Ranking minibinder variants against a Bacteroidota four helix bundle protein

The target is a four helix bundle protein from Bacteroidota: MSFQDFTKLDVWIFARKVTNSIYTLTKKFPSSEQFGLTNQMRRCAVSVPSNIAEGCGRHTTKGKLVFFYISRGSLFELETQLYISLDQNFIDEIVFSEALEEIQASKKLLNGFINYFKKLEDGK

The starting minibinder is: MKEIYEKLKNASPEDFEELAKELAEEFGVKNDPEIVFYNLLQYAQGAEDEEDREEFEKYFEKLLSEQ

Computed backbone of the complex, before any changes:
């Protein structure tokens, strides 16, 4: 299958939803964070679906996995930043839990996607 | 439902065509069967516990109702 229609893949759709949620919750961050945590979290969140799409565009299975691993790394980084946002009281526990649930769902789908390509690469 | 979940969870690339055929014939997946197969794979192969299997079943039931 060609993955050039990556916009129909749930792994990408969920990553896009996480990105939208991060943009929403960071709107309420103090203006002093404009070039701090607000900027960092938005860049990290955008990296998740961007690297899924980039991997879909790569020719080889090994080339795809490089970008899917980068995307997973960005999810872990974003989760850390979400905890920091809670610690600084930039978000409340309800907002934190809702975003964390979305991040965890995205991680599970990405792990499933990666597992398929790992099996494909290992069978070569 | 549990049987197809296990097949998808343990699927290898060589199983793909047969499983896609099973989805079409036994479960009536008609629209975009290849994309549906990849999405179901994501849910099944990313599942870590019983709650995740239940999410797979909810997703699959919703998808079938839309066919």
């Amino acid at each position: 299958m060609s993955f050039q229609d990556f916009t129909k893949l749930d792994v990408w759709i969920f990553a896009r939803k996480v990105t939208n949620s991060i943009y929403t919750l960071t709107k309420k961050f103090p203006s002093s964070e404009q070039f701090g945590l607000t900027n960092q979290m938005r860049r990290c969140a955008v990296s998740v679906p961007s690297n899924i799409a980039e991997g879909c565009g790569r020719h080889t299975t090994k080339g795809k996995l490089v970008f899917f691993y980068i995307s997973r790394g960005s999810l872990f980084e974003l989760e850390t930043q979400l905890y920091i946002s809670l610690d600084q009281n930039f978000i409340d526990e309800i907002v934190f839990s809702e975003a964390l649930e979305e991040i965890q769902a995205s991680k599970k789908l990405l792990n499933g996607f990666i597992n398929y390509f790992k099996k494909l690469e290992d069978g070569k | 439902m549990k049987e197809i979940y296990e097949k998808l969870k343990n699927a290898s690339p060589e199983d793909f065509e047969e499983l896609a055929k099973e989805l079409a014939e036994e479960f009536g997946v008609k629209n975009d069967p290849e994309i549906v197969f990849y999405n179901l794979l994501q849910y099944a192969q990313g599942a870590e516990d019983e709650e995740d299997r239940e999410e797979f079943e909810k997703y699959f039931e919703k998808l079938l109702s839309e066919q």

All structures and binding effects described here come from computation, and none has been measured.

1. The starting design serves as the first template. This variant puts aspartate in place of Ile35, a residue on binder helix 3 that rests against target Lys8. It ranks worse, and the template stays as it is. No reliable bound arrangement is predicted. Isoleucine probably covers the hydrocarbon part of the lysine side chain, which a short, charged aspartate would do poorly.

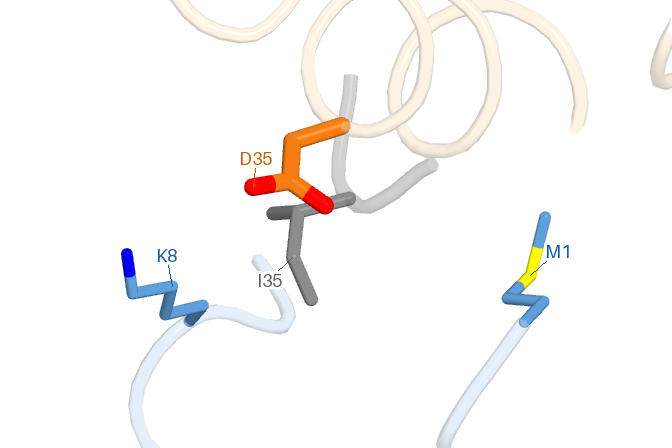
Aspartate in place of binder Ile35 near target Met1 and Lys8, with the old side chain in gray, the new one in orange and target residues in blue. Here and below, any dashes link polar atoms that lie close in one sampled model; the text follows the consensus of the predictions, so the two can differ.

2. Next comes glutamate in place of Ile35, the same binder residue beside target Lys8. This is also inferior by the score and is dropped. The binder's placement is again uncertain. Since neither acid benefits from the nearby positive charge, nonpolar contact seems to matter more here than a possible salt bridge.

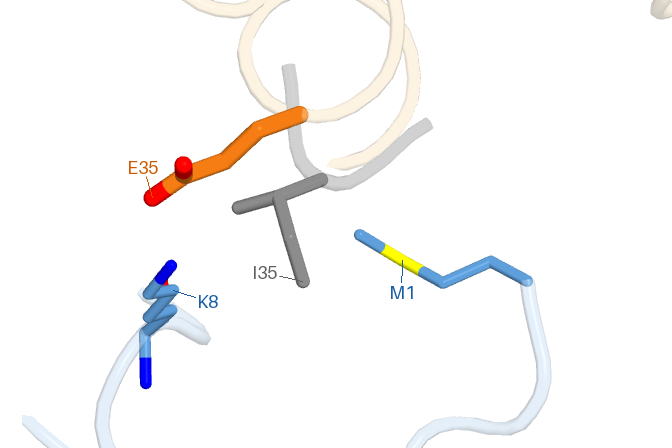
Glutamate in place of binder Ile35, with target Met1 and Lys8.

3. Glutamine goes in place of Asn39, which reaches from binder helix 3 to hydrogen bond with the backbone of target Lys8 and Asp10 and also lies against Asp10. The change is predicted to be strongly deleterious and is not kept. The model gives no trustworthy complex. Backbone partners have little freedom to adjust, so an extra methylene probably carries the amide out of position.

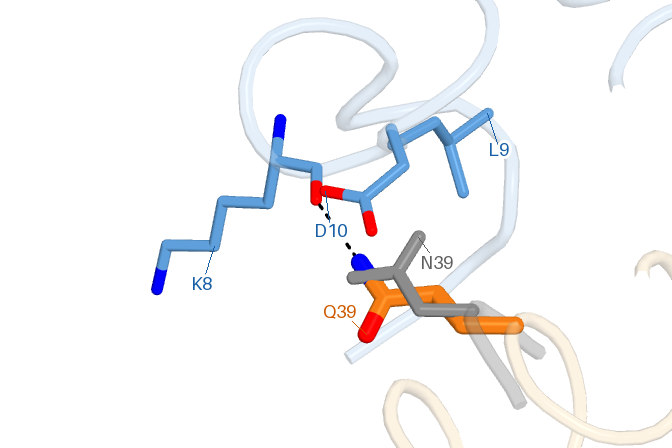
Glutamine in place of binder Asn39, with target Lys8, Leu9 and Asp10.

4. This variant has aspartate in place of Glu48, a binder loop residue that only grazes target Lys108 and Asn111. It is predicted to be neutral, so the template keeps glutamate. The shorter acid makes no lasting contact with the target, which suggests that the original touch contributes little.

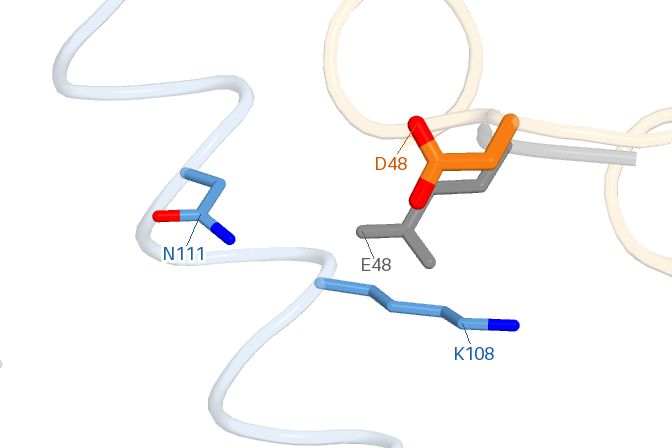
Aspartate in place of binder Glu48, with target Lys108 and Asn111.

5. On binder helix 3, isoleucine goes in place of Gln42, which hydrogen bonds to the backbone of target Val11 and sits against Val11 and Phe113. The variant ranks better and becomes the template. Ile42 settles against target Leu109, Gly112 and Phe113. Binder Tyr59 now meets target Asp10, while binder Tyr43 loses its hydrogen bond and packing there, and binder Gln45 eases off target Gly112. A branched hydrocarbon apparently suits this nonpolar patch well enough to outweigh the lost hydrogen bonds.

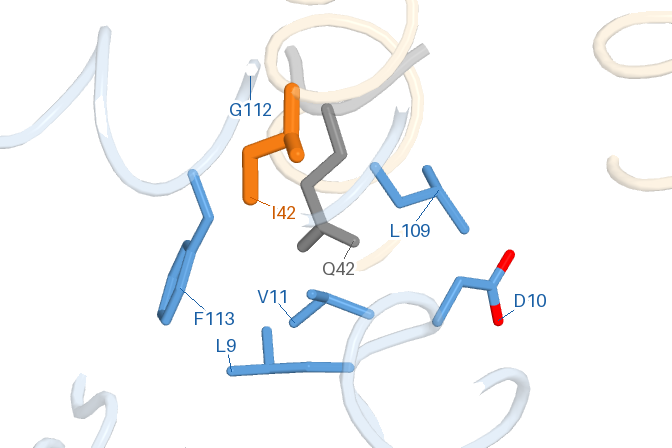
Isoleucine in place of binder Gln42, with target residues including Val11, Leu109, Gly112 and Phe113.

6. The next change is isoleucine in place of Asp52, a residue on binder helix 4 that lies against target Lys108 and forms a salt bridge with it. The variant ranks far worse and is set aside. Its binding mode cannot be predicted with confidence. The likely cause is loss of the charge pair, which a hydrocarbon cannot replace.

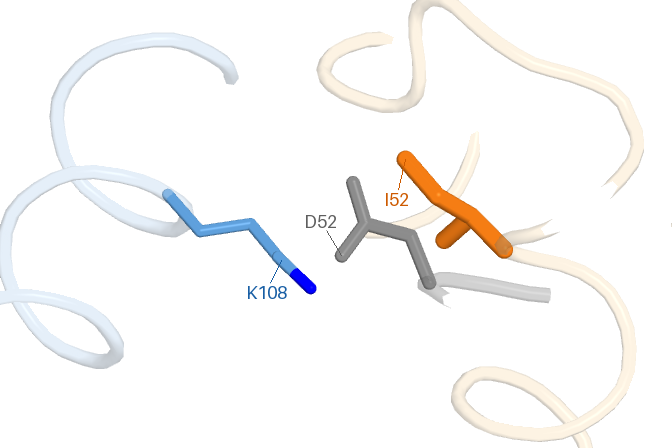
Isoleucine in place of binder Asp52, with target Lys108.

7. Glycine goes in place of Ala47, a binder loop residue with no consistent target contact. The ranking is about the same, and alanine stays. Gly47 is also clear of the target. A salt bridge appears between binder Glu55 and target Lys108, but it brings no evident advantage.

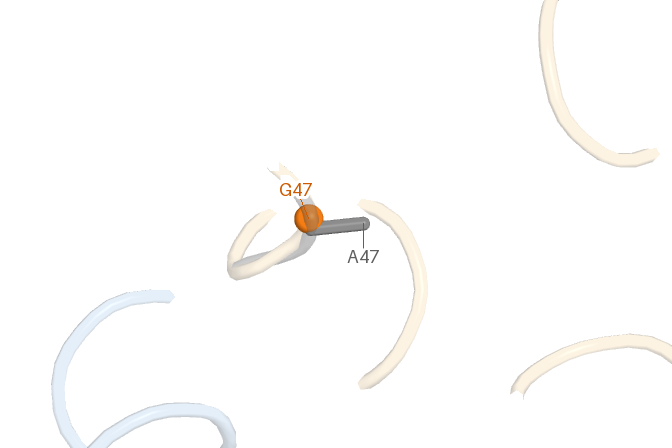
Glycine in place of binder Ala47, with no target residue close enough to draw.

8. This variant carries phenylalanine in place of Tyr38, whose ring projects from binder helix 3 onto target Met1, Phe3 and Tyr116. It is far superior by the score and becomes the template. Phe38 keeps those partners and adds target Leu9 and Phe113. Binder Pro13 and Ile42 also gain contact with target Tyr116, and binder Asn39 with target Leu9. In exchange, binder Phe16 leaves target Tyr116, and the backbone hydrogen bonds from binder Ala11 to target Lys119 and from binder Gln45 to target Asn115 disappear. A hydroxyl is costly to bury without a partner, so removing it probably lets the ring fit more snugly among nonpolar residues.

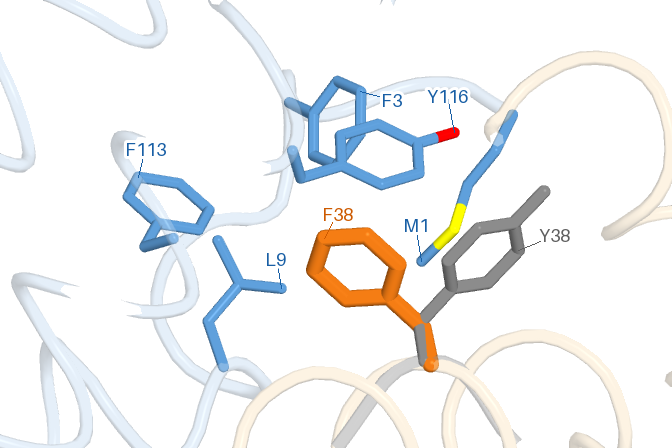
Phenylalanine in place of binder Tyr38, with target Met1, Phe3, Leu9, Phe113 and Tyr116.

9. Tyrosine goes in place of binder Ile42, which now contacts target Leu109, Gly112, Phe113 and Tyr116. The change is predicted to be strongly deleterious, so isoleucine remains. Tyr42 touches target Leu9, Phe113 and Tyr116 but gives up Leu109 and Gly112. Binder Phe38 loses target Phe3, and binder Pro13 loses target Tyr116 and Lys119. Contacts gained by binder Lys9, Phe16 and Gln45 do not compensate. The ring is probably too bulky for the site and shifts the surrounding interface.

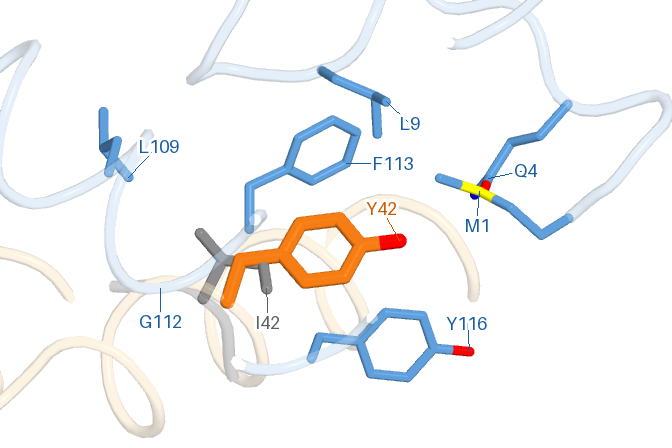
Tyrosine in place of binder Ile42, with target residues including Leu9, Leu109, Gly112, Phe113 and Tyr116.

10. Here the binder has arginine in place of Phe38, the ring surrounded by target Met1, Phe3, Leu9, Phe113 and Tyr116. It ranks far worse and is discarded. Arg38 retains only target Met1. The salt bridge from binder Asp32 to target Lys8 goes too, as do the contacts of binder Pro13 with target Lys119 and binder Glu34 with target Met1. The nonpolar pocket likely excludes a charged group, consistent with its preference for phenylalanine over tyrosine.

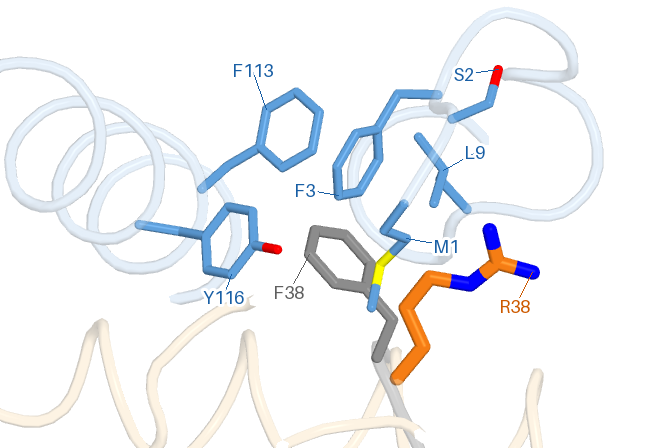
Arginine in place of binder Phe38, with target residues including Met1, Phe3, Leu9, Phe113 and Tyr116.

11. Lysine goes in place of Glu61, which sits on binder helix 4 without engaging the target. The predicted effect is neutral, and the template is unchanged. Lys61 makes no persistent target contact either, which probably explains why a charge reversal is tolerated.

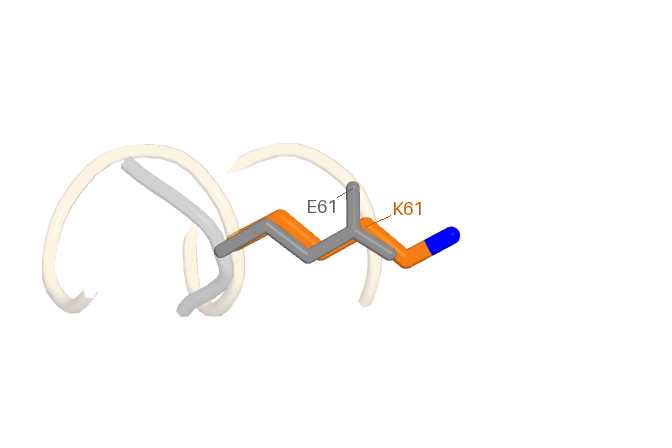
Lysine in place of binder Glu61, with no target residue near enough to show.

12. This variant puts serine in place of Gln45, a residue on binder helix 3 that lightly brushes target Gly112, Asn115, Tyr116 and Lys119. It ranks about level with the template and is not adopted. Ser45 fits against target Gly112, while binder Asn39 loses contact with target Leu9. The gain and loss may simply offset each other.

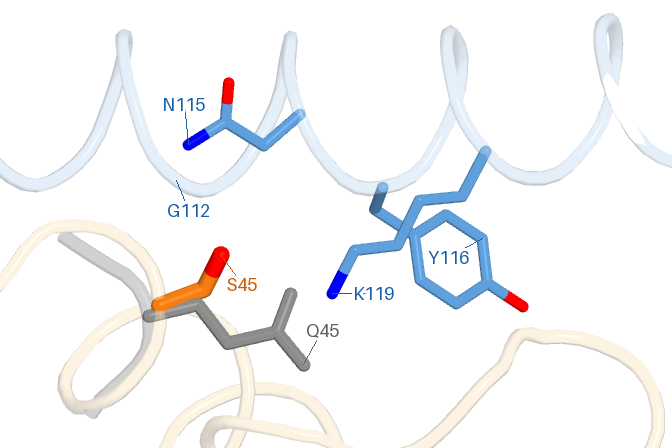
Serine in place of binder Gln45, with target Gly112, Asn115, Tyr116 and Lys119.

13. Isoleucine in place of binder Asp52 is now tested in the template containing Phe38, where the aspartate still lies against target Lys108 and pairs with its charge. The variant is far inferior by the score, and aspartate stays. Once more, no dependable complex emerges. The improved fit around binder Phe38 apparently cannot make up for losing this salt bridge.

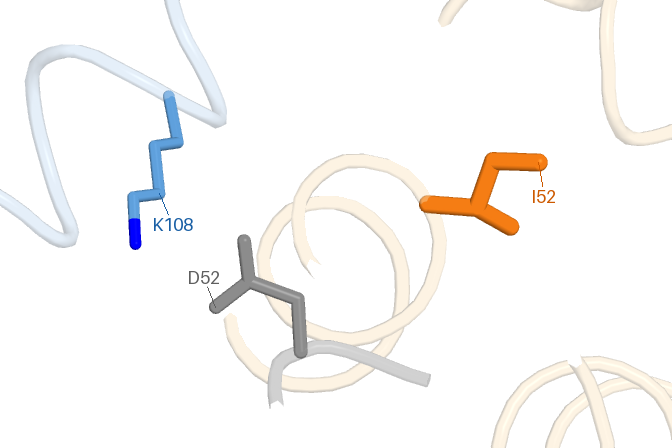
Isoleucine in place of binder Asp52, overlaid on the earlier design's pose, with target Lys108.

14. Serine goes in place of Glu14 on binder helix 2, a residue in marginal contact with target Gly123. The change is predicted to be neutral and is not carried forward. Ser14 has no stable partner on the target, so this position seems peripheral.

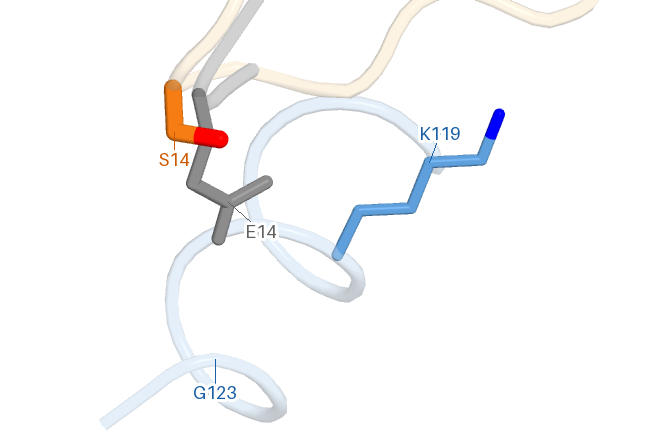
Serine in place of binder Glu14, with target Lys119 and Gly123.

15. In a binder loop, glutamate goes in place of Asn31, which has no regular contact with the target. The ranking hardly moves, and the template keeps asparagine. Glu31 likewise finds no target partner, so the added charge presumably faces solvent.

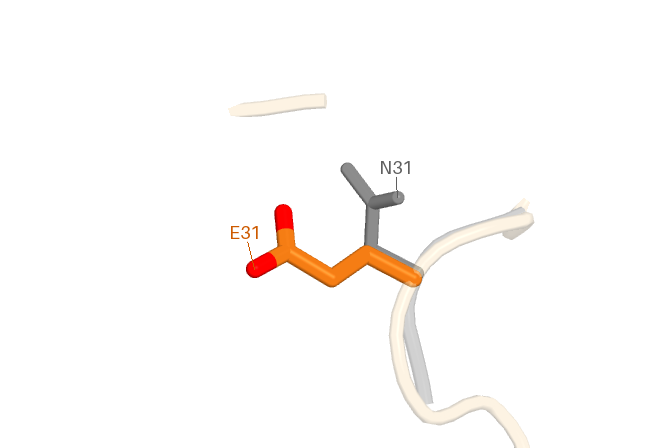
Glutamate in place of binder Asn31, with no target residue within drawing range.

16. This variant has methionine in place of Tyr43, a residue on binder helix 3 that leans on target Leu109. The change is predicted to be beneficial, and the variant becomes the template. Met43 touches the same leucine, so the contacts alone do not explain the gain. One possibility is that a flexible nonpolar chain fits better than a tyrosine that no longer hydrogen bonds to target Asp10.

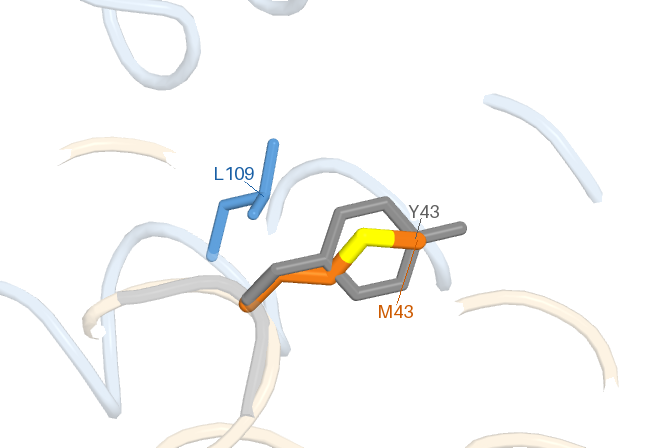
Methionine in place of binder Tyr43, with target Leu109.

The best design overall combines phenylalanine in place of Tyr38, isoleucine in place of Gln42 and methionine in place of Tyr43. It ranks far better than the starting design, and its interface is predicted with confidence.

Its sequence is: MKEIYEKLKNASPEDFEELAKELAEEFGVKNDPEIVFFNLLIMAQGAEDEEDREEFEKYFEKLLSEQ

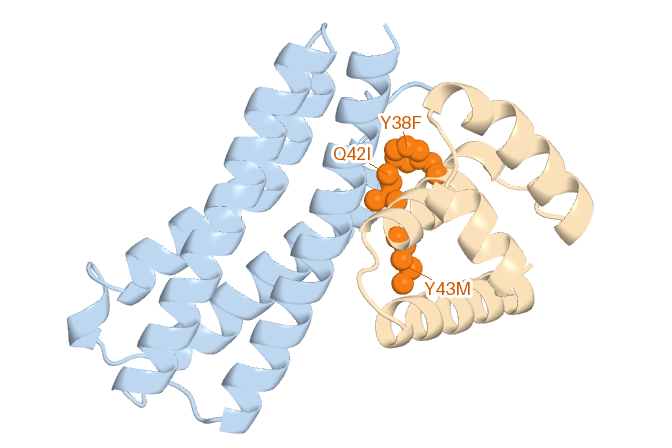
The whole final complex, with the target in pale blue, the binder in pale orange and the side chains that differ from the start as orange spheres.

Against this target, the predictions favor a largely nonpolar face on binder helix 3. Position 38 does best with a plain aromatic ring among target Met1, Phe3, Leu9, Phe113 and Tyr116. Position 42 suits a compact aliphatic side chain over target Leu109, Gly112 and Phe113, and position 43 prefers methionine to tyrosine beside target Leu109. Binder Ile35 covers target Met1 and Lys8, while binder Pro13 and Leu41, both untested, lie against target Tyr116.

Around that face, the predictions favor keeping specific polar contacts: binder Asn39 with the backbone of target Lys8 and Asp10, and binder Asp52 with the charge of target Lys108. In the binder, they disfavor an acid at 35, a hydroxyl or positive charge at 38, a longer amide at 39, a bulky tyrosine at 42 and a hydrocarbon replacing the acid at 52. The changes tried at binder positions 14, 31, 45, 47, 48 and 61, where the original residues make little or no contact, leave the ranking about where it is.